The surface this antibody Fv covers, on an antibiotic biosynthesis monooxygenase from Desulfobacterales, spans a helical stretch and the neighbouring strands, and mixes acidic side chains with hydrophobic ones. All structures and outcomes here are computed, and none has been tested by experiment.

The target sequence: MVGLELRILLEKEKRKEFLQAFDLLSKPQDKNDACVQKTLYENVGEDGRFIWVERWKDLKALKNYLISDHYRSLLGVIEVLGELEDMQLVEFKASFDH

The starting binder: VH: EVQLVESGGGLVQPGGSLRLSCAASGFDGGGFVVHWVRQAPGKGLEWVARIIYQGQSARYADSVKGRFTISADTSKNTAYLQMNSLRAEDTAVYYCSRYININNKISDVWGQGTLVTVSS VL: DIQMTQSPSSLSASVGDRVTITCRASQDITNRLAWYQQKPGKAPKLLIYSTSSLQSGVPSRFSGSRSGTDFTLTISSLQPEDFATYYCQQHRGSKYTFGQGTKVEIK

Numbering runs sequentially along each chain. Binder residues are marked VH or VL, and unmarked residues are the target's. Each mutant is compared with the template, the best design so far. The starting template has no reliable predicted pose.

What happens with arginine in place of VH Asn101, tyrosine in place of VL Arg92 and arginine in place of VL Gly93? Predicted affinity rises, and this mutant becomes the template. VH Arg101, in CDR-H3, forms a salt bridge with Asp86, packs against Gln88 and makes a backbone hydrogen bond with Leu89. VL Arg93, in CDR-L3, pairs with Glu11 and lies against Leu9 and Glu83, while VL Tyr92 finds no lasting partner. Positive charge plausibly suits these acidic strands, though no mutation is tested alone.

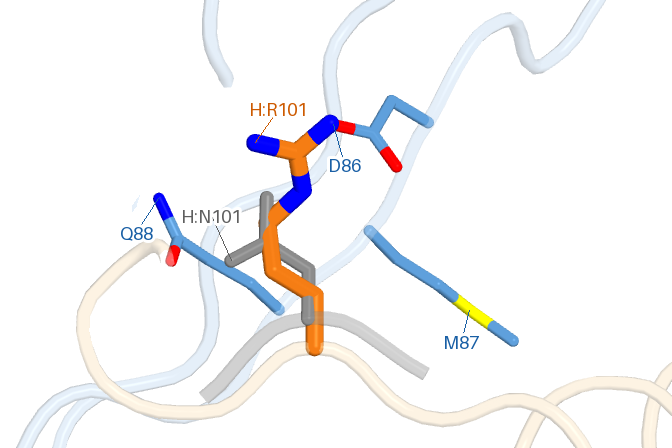
Arginine in place of VH Asn101 near Asp86, Met87 and Gln88, with the old side chain gray, the new one orange and target residues blue. In every panel, a dashed line is a polar contact in that particular model; some don't hold up in repeat predictions, and the text doesn't count them.

How about alanine in place of VH Gly30 and isoleucine in place of VH Val33, both in CDR-H1? The modelled interface improves greatly, and both are kept. VH Ala30 brushes Leu59, Lys63, Leu66 and Leu89, where glycine made no steady contact. VH Ile33 packs against Met87, which valine only grazed. The added hydrophobic bulk may fit better, even though VH Phe32 loses its packing.

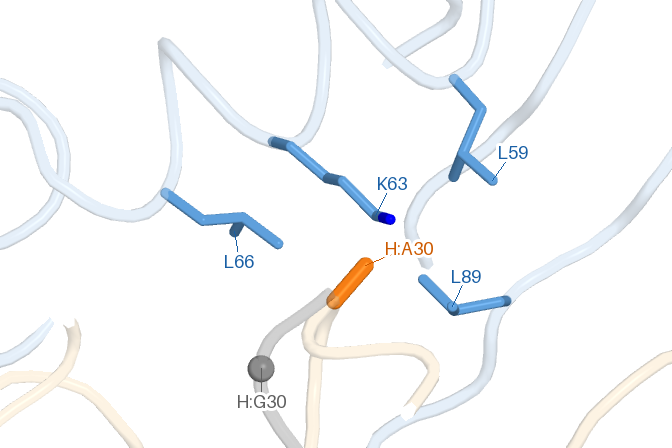
Alanine in place of VH Gly30, with Leu59, Lys63, Leu66 and Leu89.

What follows from alanine in place of VH Gly55, asparagine in place of VL Thr30 and tryptophan in place of VL Tyr96? Predicted affinity rises, and all three carry forward. VH Ala55 gives CDR-H2 a methyl group against the helical Leu75, which glycine did not engage. VL Asn30 trades a faint contact with Arg49 for packing on Glu46, and VL Trp96, like the tyrosine, has no steady target contact. The pose also shifts, so credit is hard to assign.

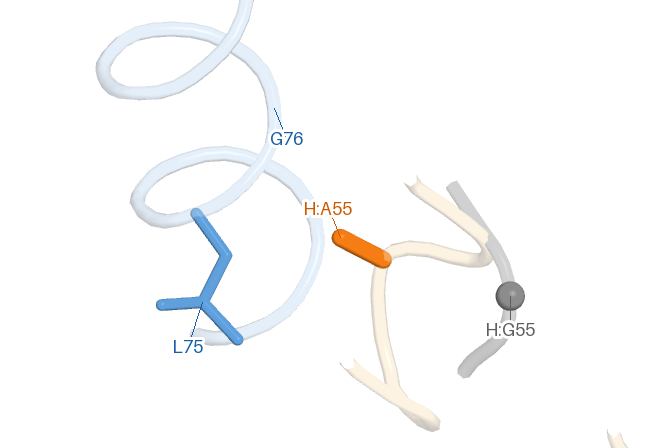
Alanine in place of VH Gly55 beside Leu75 and Gly76, with the old binder laid onto the new pose.

Suppose we put proline in place of VH Ala55 and glycine in place of VL Arg93? Predicted affinity falls sharply. Proline still meets Leu75 and adds Arg72, but neighbouring VH Gln54 loses contacts with Ile67 and Arg72. Glycine gives up packing on Leu9 and salt bridges to Glu11 and Glu83, making just a backbone hydrogen bond to Glu85. Either a constrained loop or the missing side chain could be responsible.

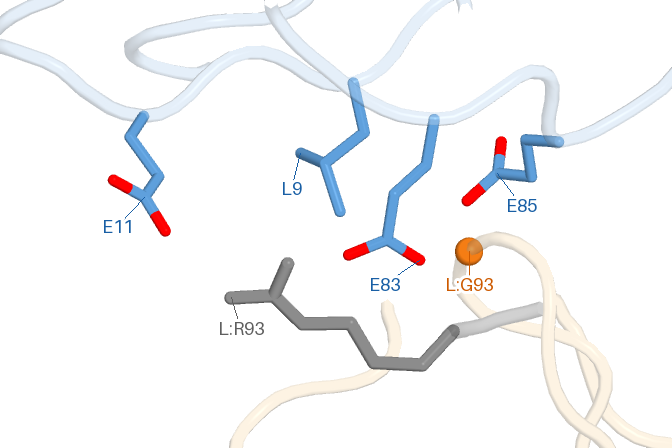
Glycine in place of VL Arg93, with Leu9, Glu11, Glu83 and Glu85.

What of asparagine in place of VH Arg50, serine in place of VH Arg59 and tyrosine in place of VL Arg93? The modelled interface deteriorates severely, leaving no reliable pose. In the template both VH arginines form salt bridges with Glu79, and VL Arg93 pairs with Glu11 and Glu83. Removing three positive charges from opposite an acidic surface is the likely cause.

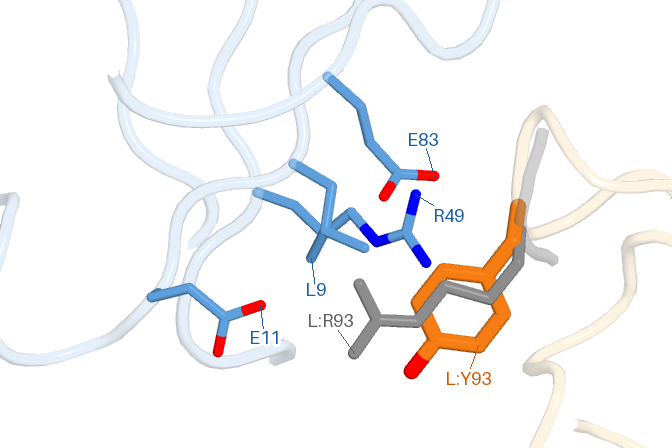
Tyrosine in place of VL Arg93, laid onto the template's pose near Leu9, Glu11, Arg49 and Glu83.

And tyrosine in place of VL Arg93 together with isoleucine in place of VH Ala30 and valine in place of VH Gly31? Predicted affinity holds about level, and the template stays. Tyrosine keeps the Leu9 packing without the salt bridges. VH Ile30 packs on Lys63 and Leu66, while VH Val31 loses glycine's light contacts. The charge at VL 93 therefore seems dispensable, unless the new packing compensates.

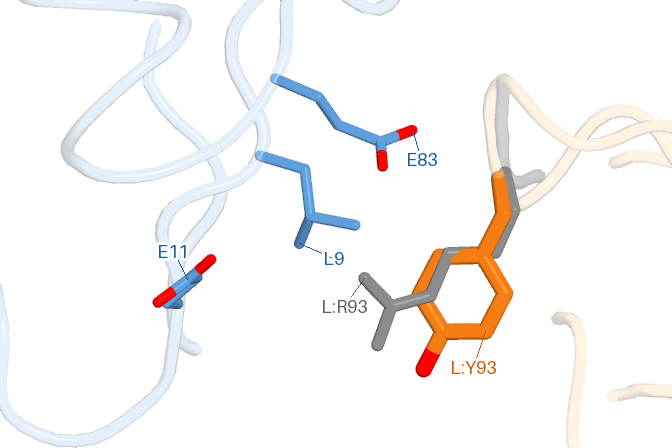
Tyrosine in place of VL Arg93, with Leu9, Glu11 and Glu83.

What do aspartate in place of VH Gly31, glycine in place of VL Asn30 and methionine in place of VL Tyr92 do? The modelled interface is essentially unchanged in quality, so none is kept. VH Asp31 gains a hydrogen bond to Tyr71 and packs on it and Met87. Meanwhile VL Gly30 lets go of Glu46, and VL Met92 loses the tyrosine's contacts with Arg49. Gains and losses may cancel.

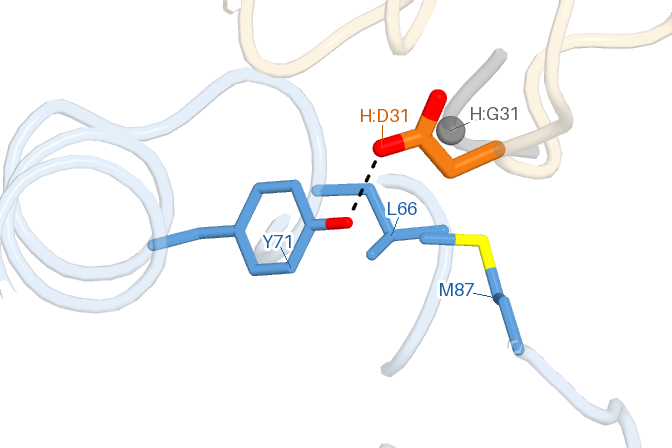
Aspartate in place of VH Gly31, with Leu66, Tyr71 and Met87.

Where do leucine in place of VH Ile100 and serine in place of VL His91 lead? Predicted affinity falls. Leucine packs on Met87 and Leu89 just as isoleucine does, and serine loses only a faint touch on Glu85. These contacts explain little, although elsewhere VH Ile33 leaves Leu84 and VL Arg93 loses its bridge to Glu11.

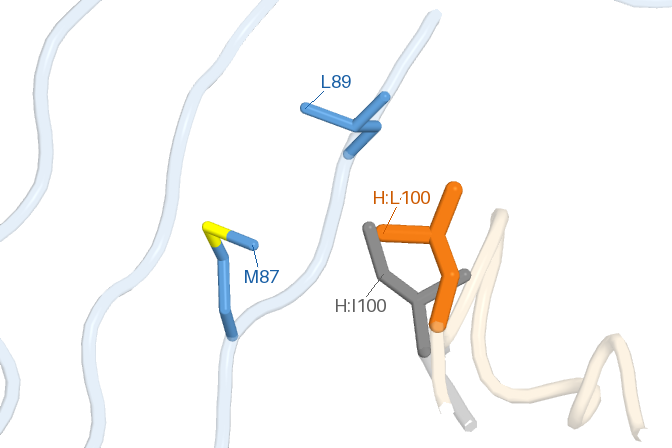
Leucine in place of VH Ile100, with Met87 and Leu89.

Now, what about asparagine in place of VH Ser57, histidine in place of VL Asn30 and lysine in place of VL Arg32? The modelled interface deteriorates. VH Asn57 lacks serine's hydrogen bond to Glu79. In CDR-L1, arginine bridged both Glu46 and Glu85, whereas lysine holds only Glu85, and histidine also drops Glu46. Arginine's broad guanidinium group may be better at spanning two carboxylates.

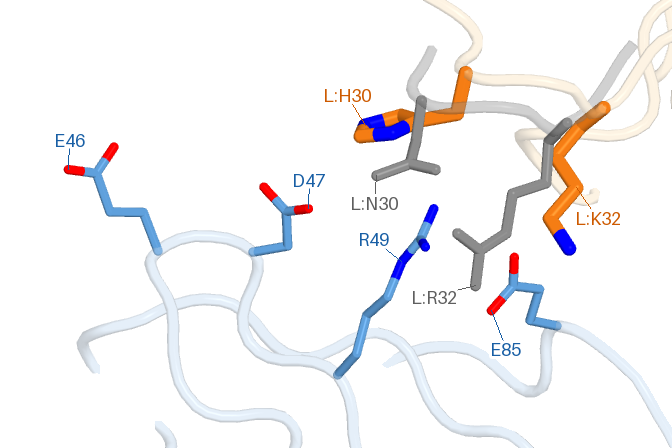
Lysine in place of VL Arg32 and histidine in place of VL Asn30, with Glu46, Asp47, Arg49 and Glu85.

What comes of leucine in place of VH Gly29 and alanine in place of VL Ser94? Predicted affinity rises, making this mutant the template. VL Ala94 keeps a backbone hydrogen bond to Glu83 and replaces serine's side-chain bond with packing. Neither residue at VH 29 steadily touches the target. The benefit may be indirect: VH Arg50 gains a hydrogen bond to the Leu84 backbone, and VH Gln54 gains bonds to Ser68 and Arg72, although a few other polar contacts go.

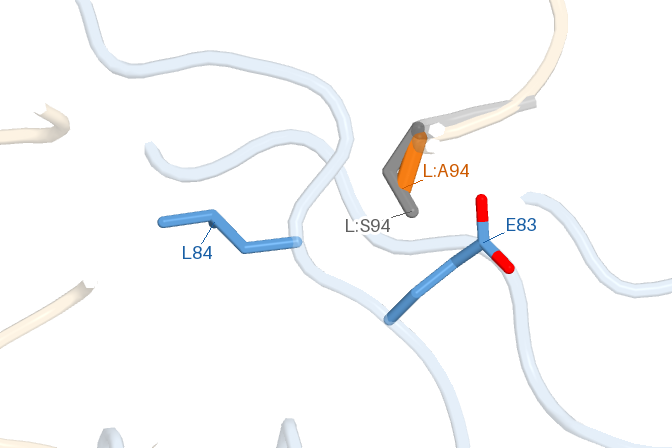
Alanine in place of VL Ser94, with Glu83 and Leu84.

How does the binder respond to serine in place of VH Gln54 and aspartate in place of VL Arg32? There is a steep fall in predicted affinity. Glutamine lies along Ile67, Tyr71 and Arg72 and bonds to the backbone of Leu66 and Ser68; the shorter serine no longer reaches Ile67 or Ser68. Aspartate loses both salt bridges and is probably repelled by Glu46 and Glu85.

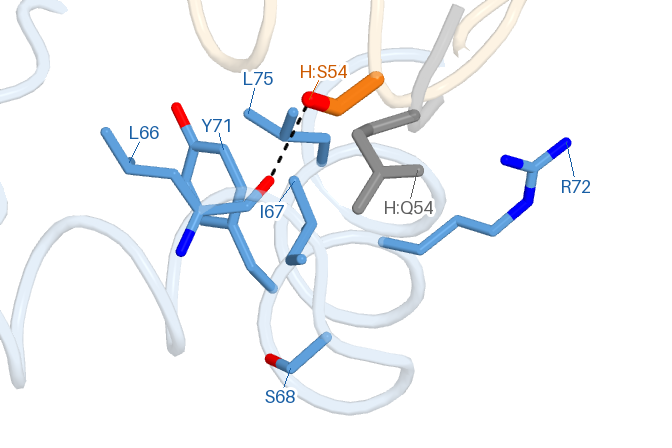
Serine in place of VH Gln54, with Leu66, Ile67, Ser68, Tyr71, Arg72 and Leu75.

What if we place arginine in place of VH Ala55, tyrosine in place of VH Ile100 and glutamine in place of VH Asn104? The modelled interface deteriorates. Arginine loses alanine's packing on Leu75 and Glu79, and VH Gln54 sheds several contacts. Tyrosine still covers Met87 and Leu89, while VH Gln104 keeps only the backbone member of two hydrogen bonds to Gln88. Taken with the proline mutant, this suggests that VH 55 suits a small, ordinary side chain.

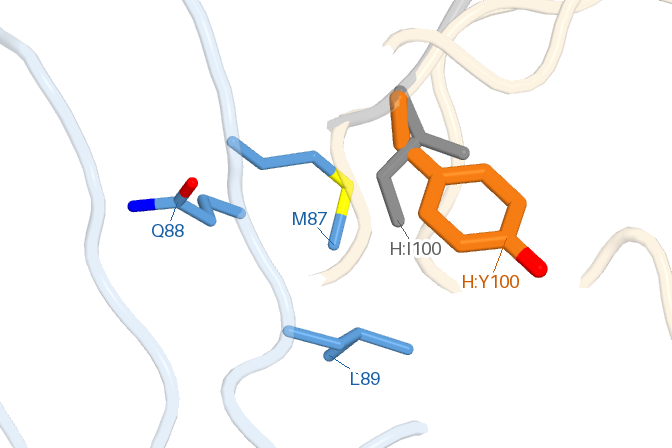
Tyrosine in place of VH Ile100, with Met87, Gln88 and Leu89.

What is the effect of glutamine in place of VH Tyr53 and glycine in place of VH Arg59? Predicted affinity falls. Either residue at VH 53 merely grazes Arg72. Glycine, however, forfeits the salt bridge to Glu79 and a hydrogen bond to the Gly82 backbone, which is the likelier cause.

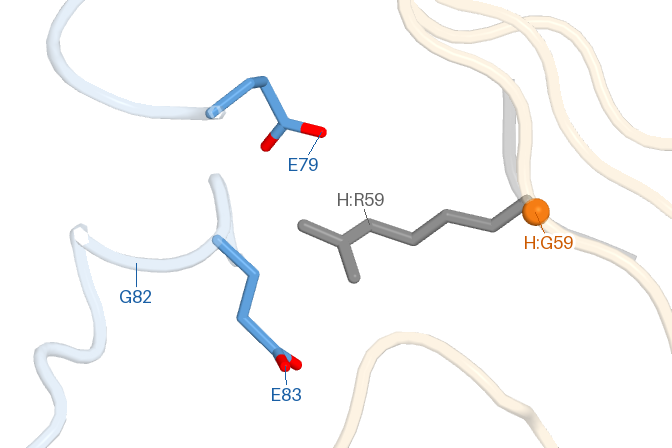
Glycine in place of VH Arg59, with Glu79, Gly82 and Glu83.

And threonine in place of VH Ser57, glycine in place of VL Asn30 and lysine in place of VL Arg32? The modelled interface deteriorates markedly. Threonine packs on Glu79 without serine's hydrogen bond, glycine releases Glu46, and lysine makes neither of arginine's salt bridges. Since VL Gly30 appeared in an earlier neutral mutant, suspicion rests more on the other two.

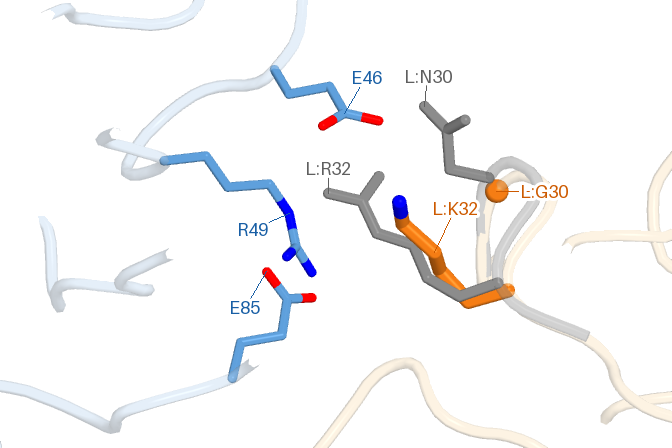
Lysine in place of VL Arg32 and glycine in place of VL Asn30, with Glu46, Arg49 and Glu85.

How do serine in place of VH Asp28, phenylalanine in place of VH Tyr99 and proline in place of VL Arg32 fare? Predicted affinity falls a long way. The VH positions had only glancing contacts, with Ile67 and Asp86 respectively. Proline abandons Glu46 and Glu85, and VL Asn30 loses its packing on Glu46 too, again implicating the missing arginine.

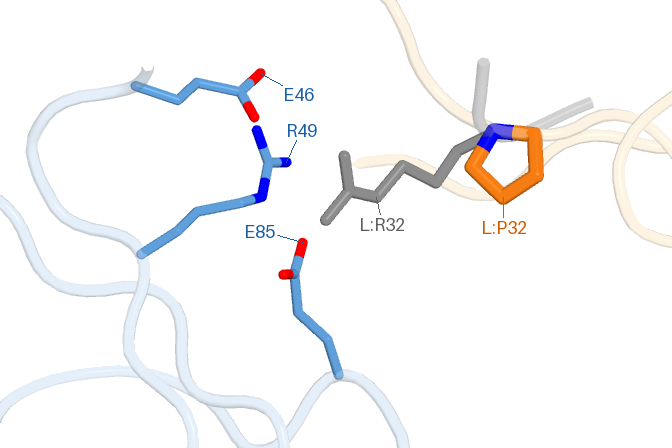
Proline in place of VL Arg32, with Glu46, Arg49 and Glu85.

What happens with arginine in place of VH Ile52, histidine in place of VH Arg59 and tyrosine in place of VL Arg93? The modelled interface deteriorates drastically, and no dependable pose emerges. VH Ile52 packed against Glu79 and Leu84, a space that may not accommodate a long charged side chain. Histidine, largely neutral, is unlikely to reproduce the Glu79 salt bridge. The tyrosine was tolerated once, so it is a weaker suspect.

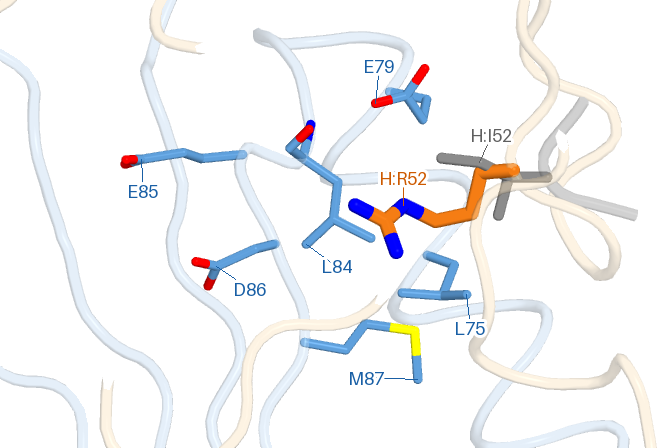
Arginine in place of VH Ile52, laid onto the template's pose near Leu75, Glu79, Leu84 and Met87.

What about glycine in place of VH Arg50 and alanine in place of VH Ile100? Predicted affinity falls heavily, again without a reliable pose. In the template, arginine binds Glu79 and the Leu84 backbone, while isoleucine covers Met87 and Leu89. Truncating both probably removes a charged anchor and a hydrophobic one together.

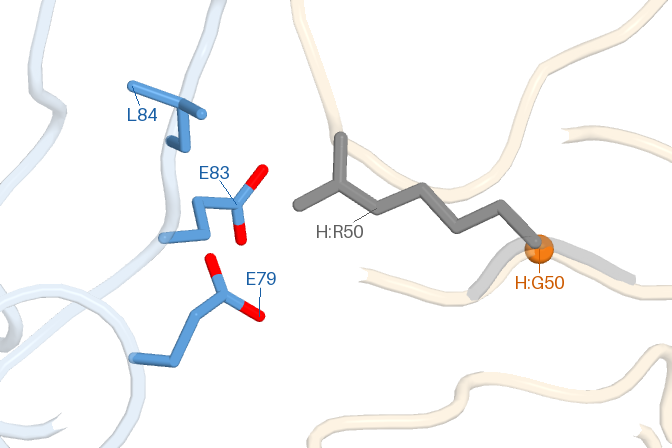
Glycine in place of VH Arg50, laid onto the template's pose near Glu79, Glu83 and Leu84.

The best design overall is the template that acquired VH Leu29 and VL Ala94. Its modelled interface is confident and far better than the starting design's.

Its sequence: VH: EVQLVESGGGLVQPGGSLRLSCAASGFDLAGFIVHWVRQAPGKGLEWVARIIYQAQSARYADSVKGRFTISADTSKNTAYLQMNSLRAEDTAVYYCSRYIRINNKISDVWGQGTLVTVSS VL: DIQMTQSPSSLSASVGDRVTITCRASQDINNRLAWYQQKPGKAPKLLIYSTSSLQSGVPSRFSGSRSGTDFTLTISSLQPEDFATYYCQQHYRAKWTFGQGTKVEIK

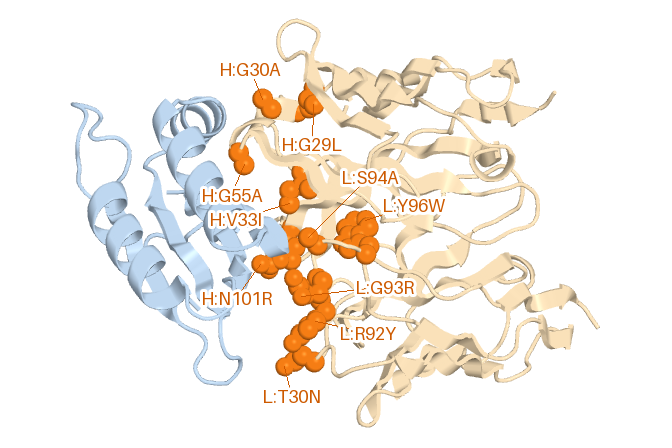
The whole final complex, with the target pale blue, the binder pale orange and side chains that differ from the start as orange spheres.

So what does this target want? The predictions favor arginines facing its acidic residues: VH 50 and VH 59 at Glu79, VH 101 at Asp86, and VL 32 between Glu46 and Glu85. Arginine at VL 93 also serves, by Leu9 and Glu83, though tyrosine can be tolerated there. They favor isoleucines at VH 33, 52 and 100 over Leu84, Met87 and Leu89, and CDR-H3 backbone hydrogen bonds along the strand bearing Leu89. Against the helical stretch they favor glutamine's reach at VH 54, a compact alanine at VH 55 and serine's hydroxyl at VH 57.

They argue against removing the VH arginines at Glu79, replacing VL Arg32 even with lysine, putting proline or arginine at VH 55, and disturbing the isoleucines. Because these mutations all came in combination, each single preference remains an inference.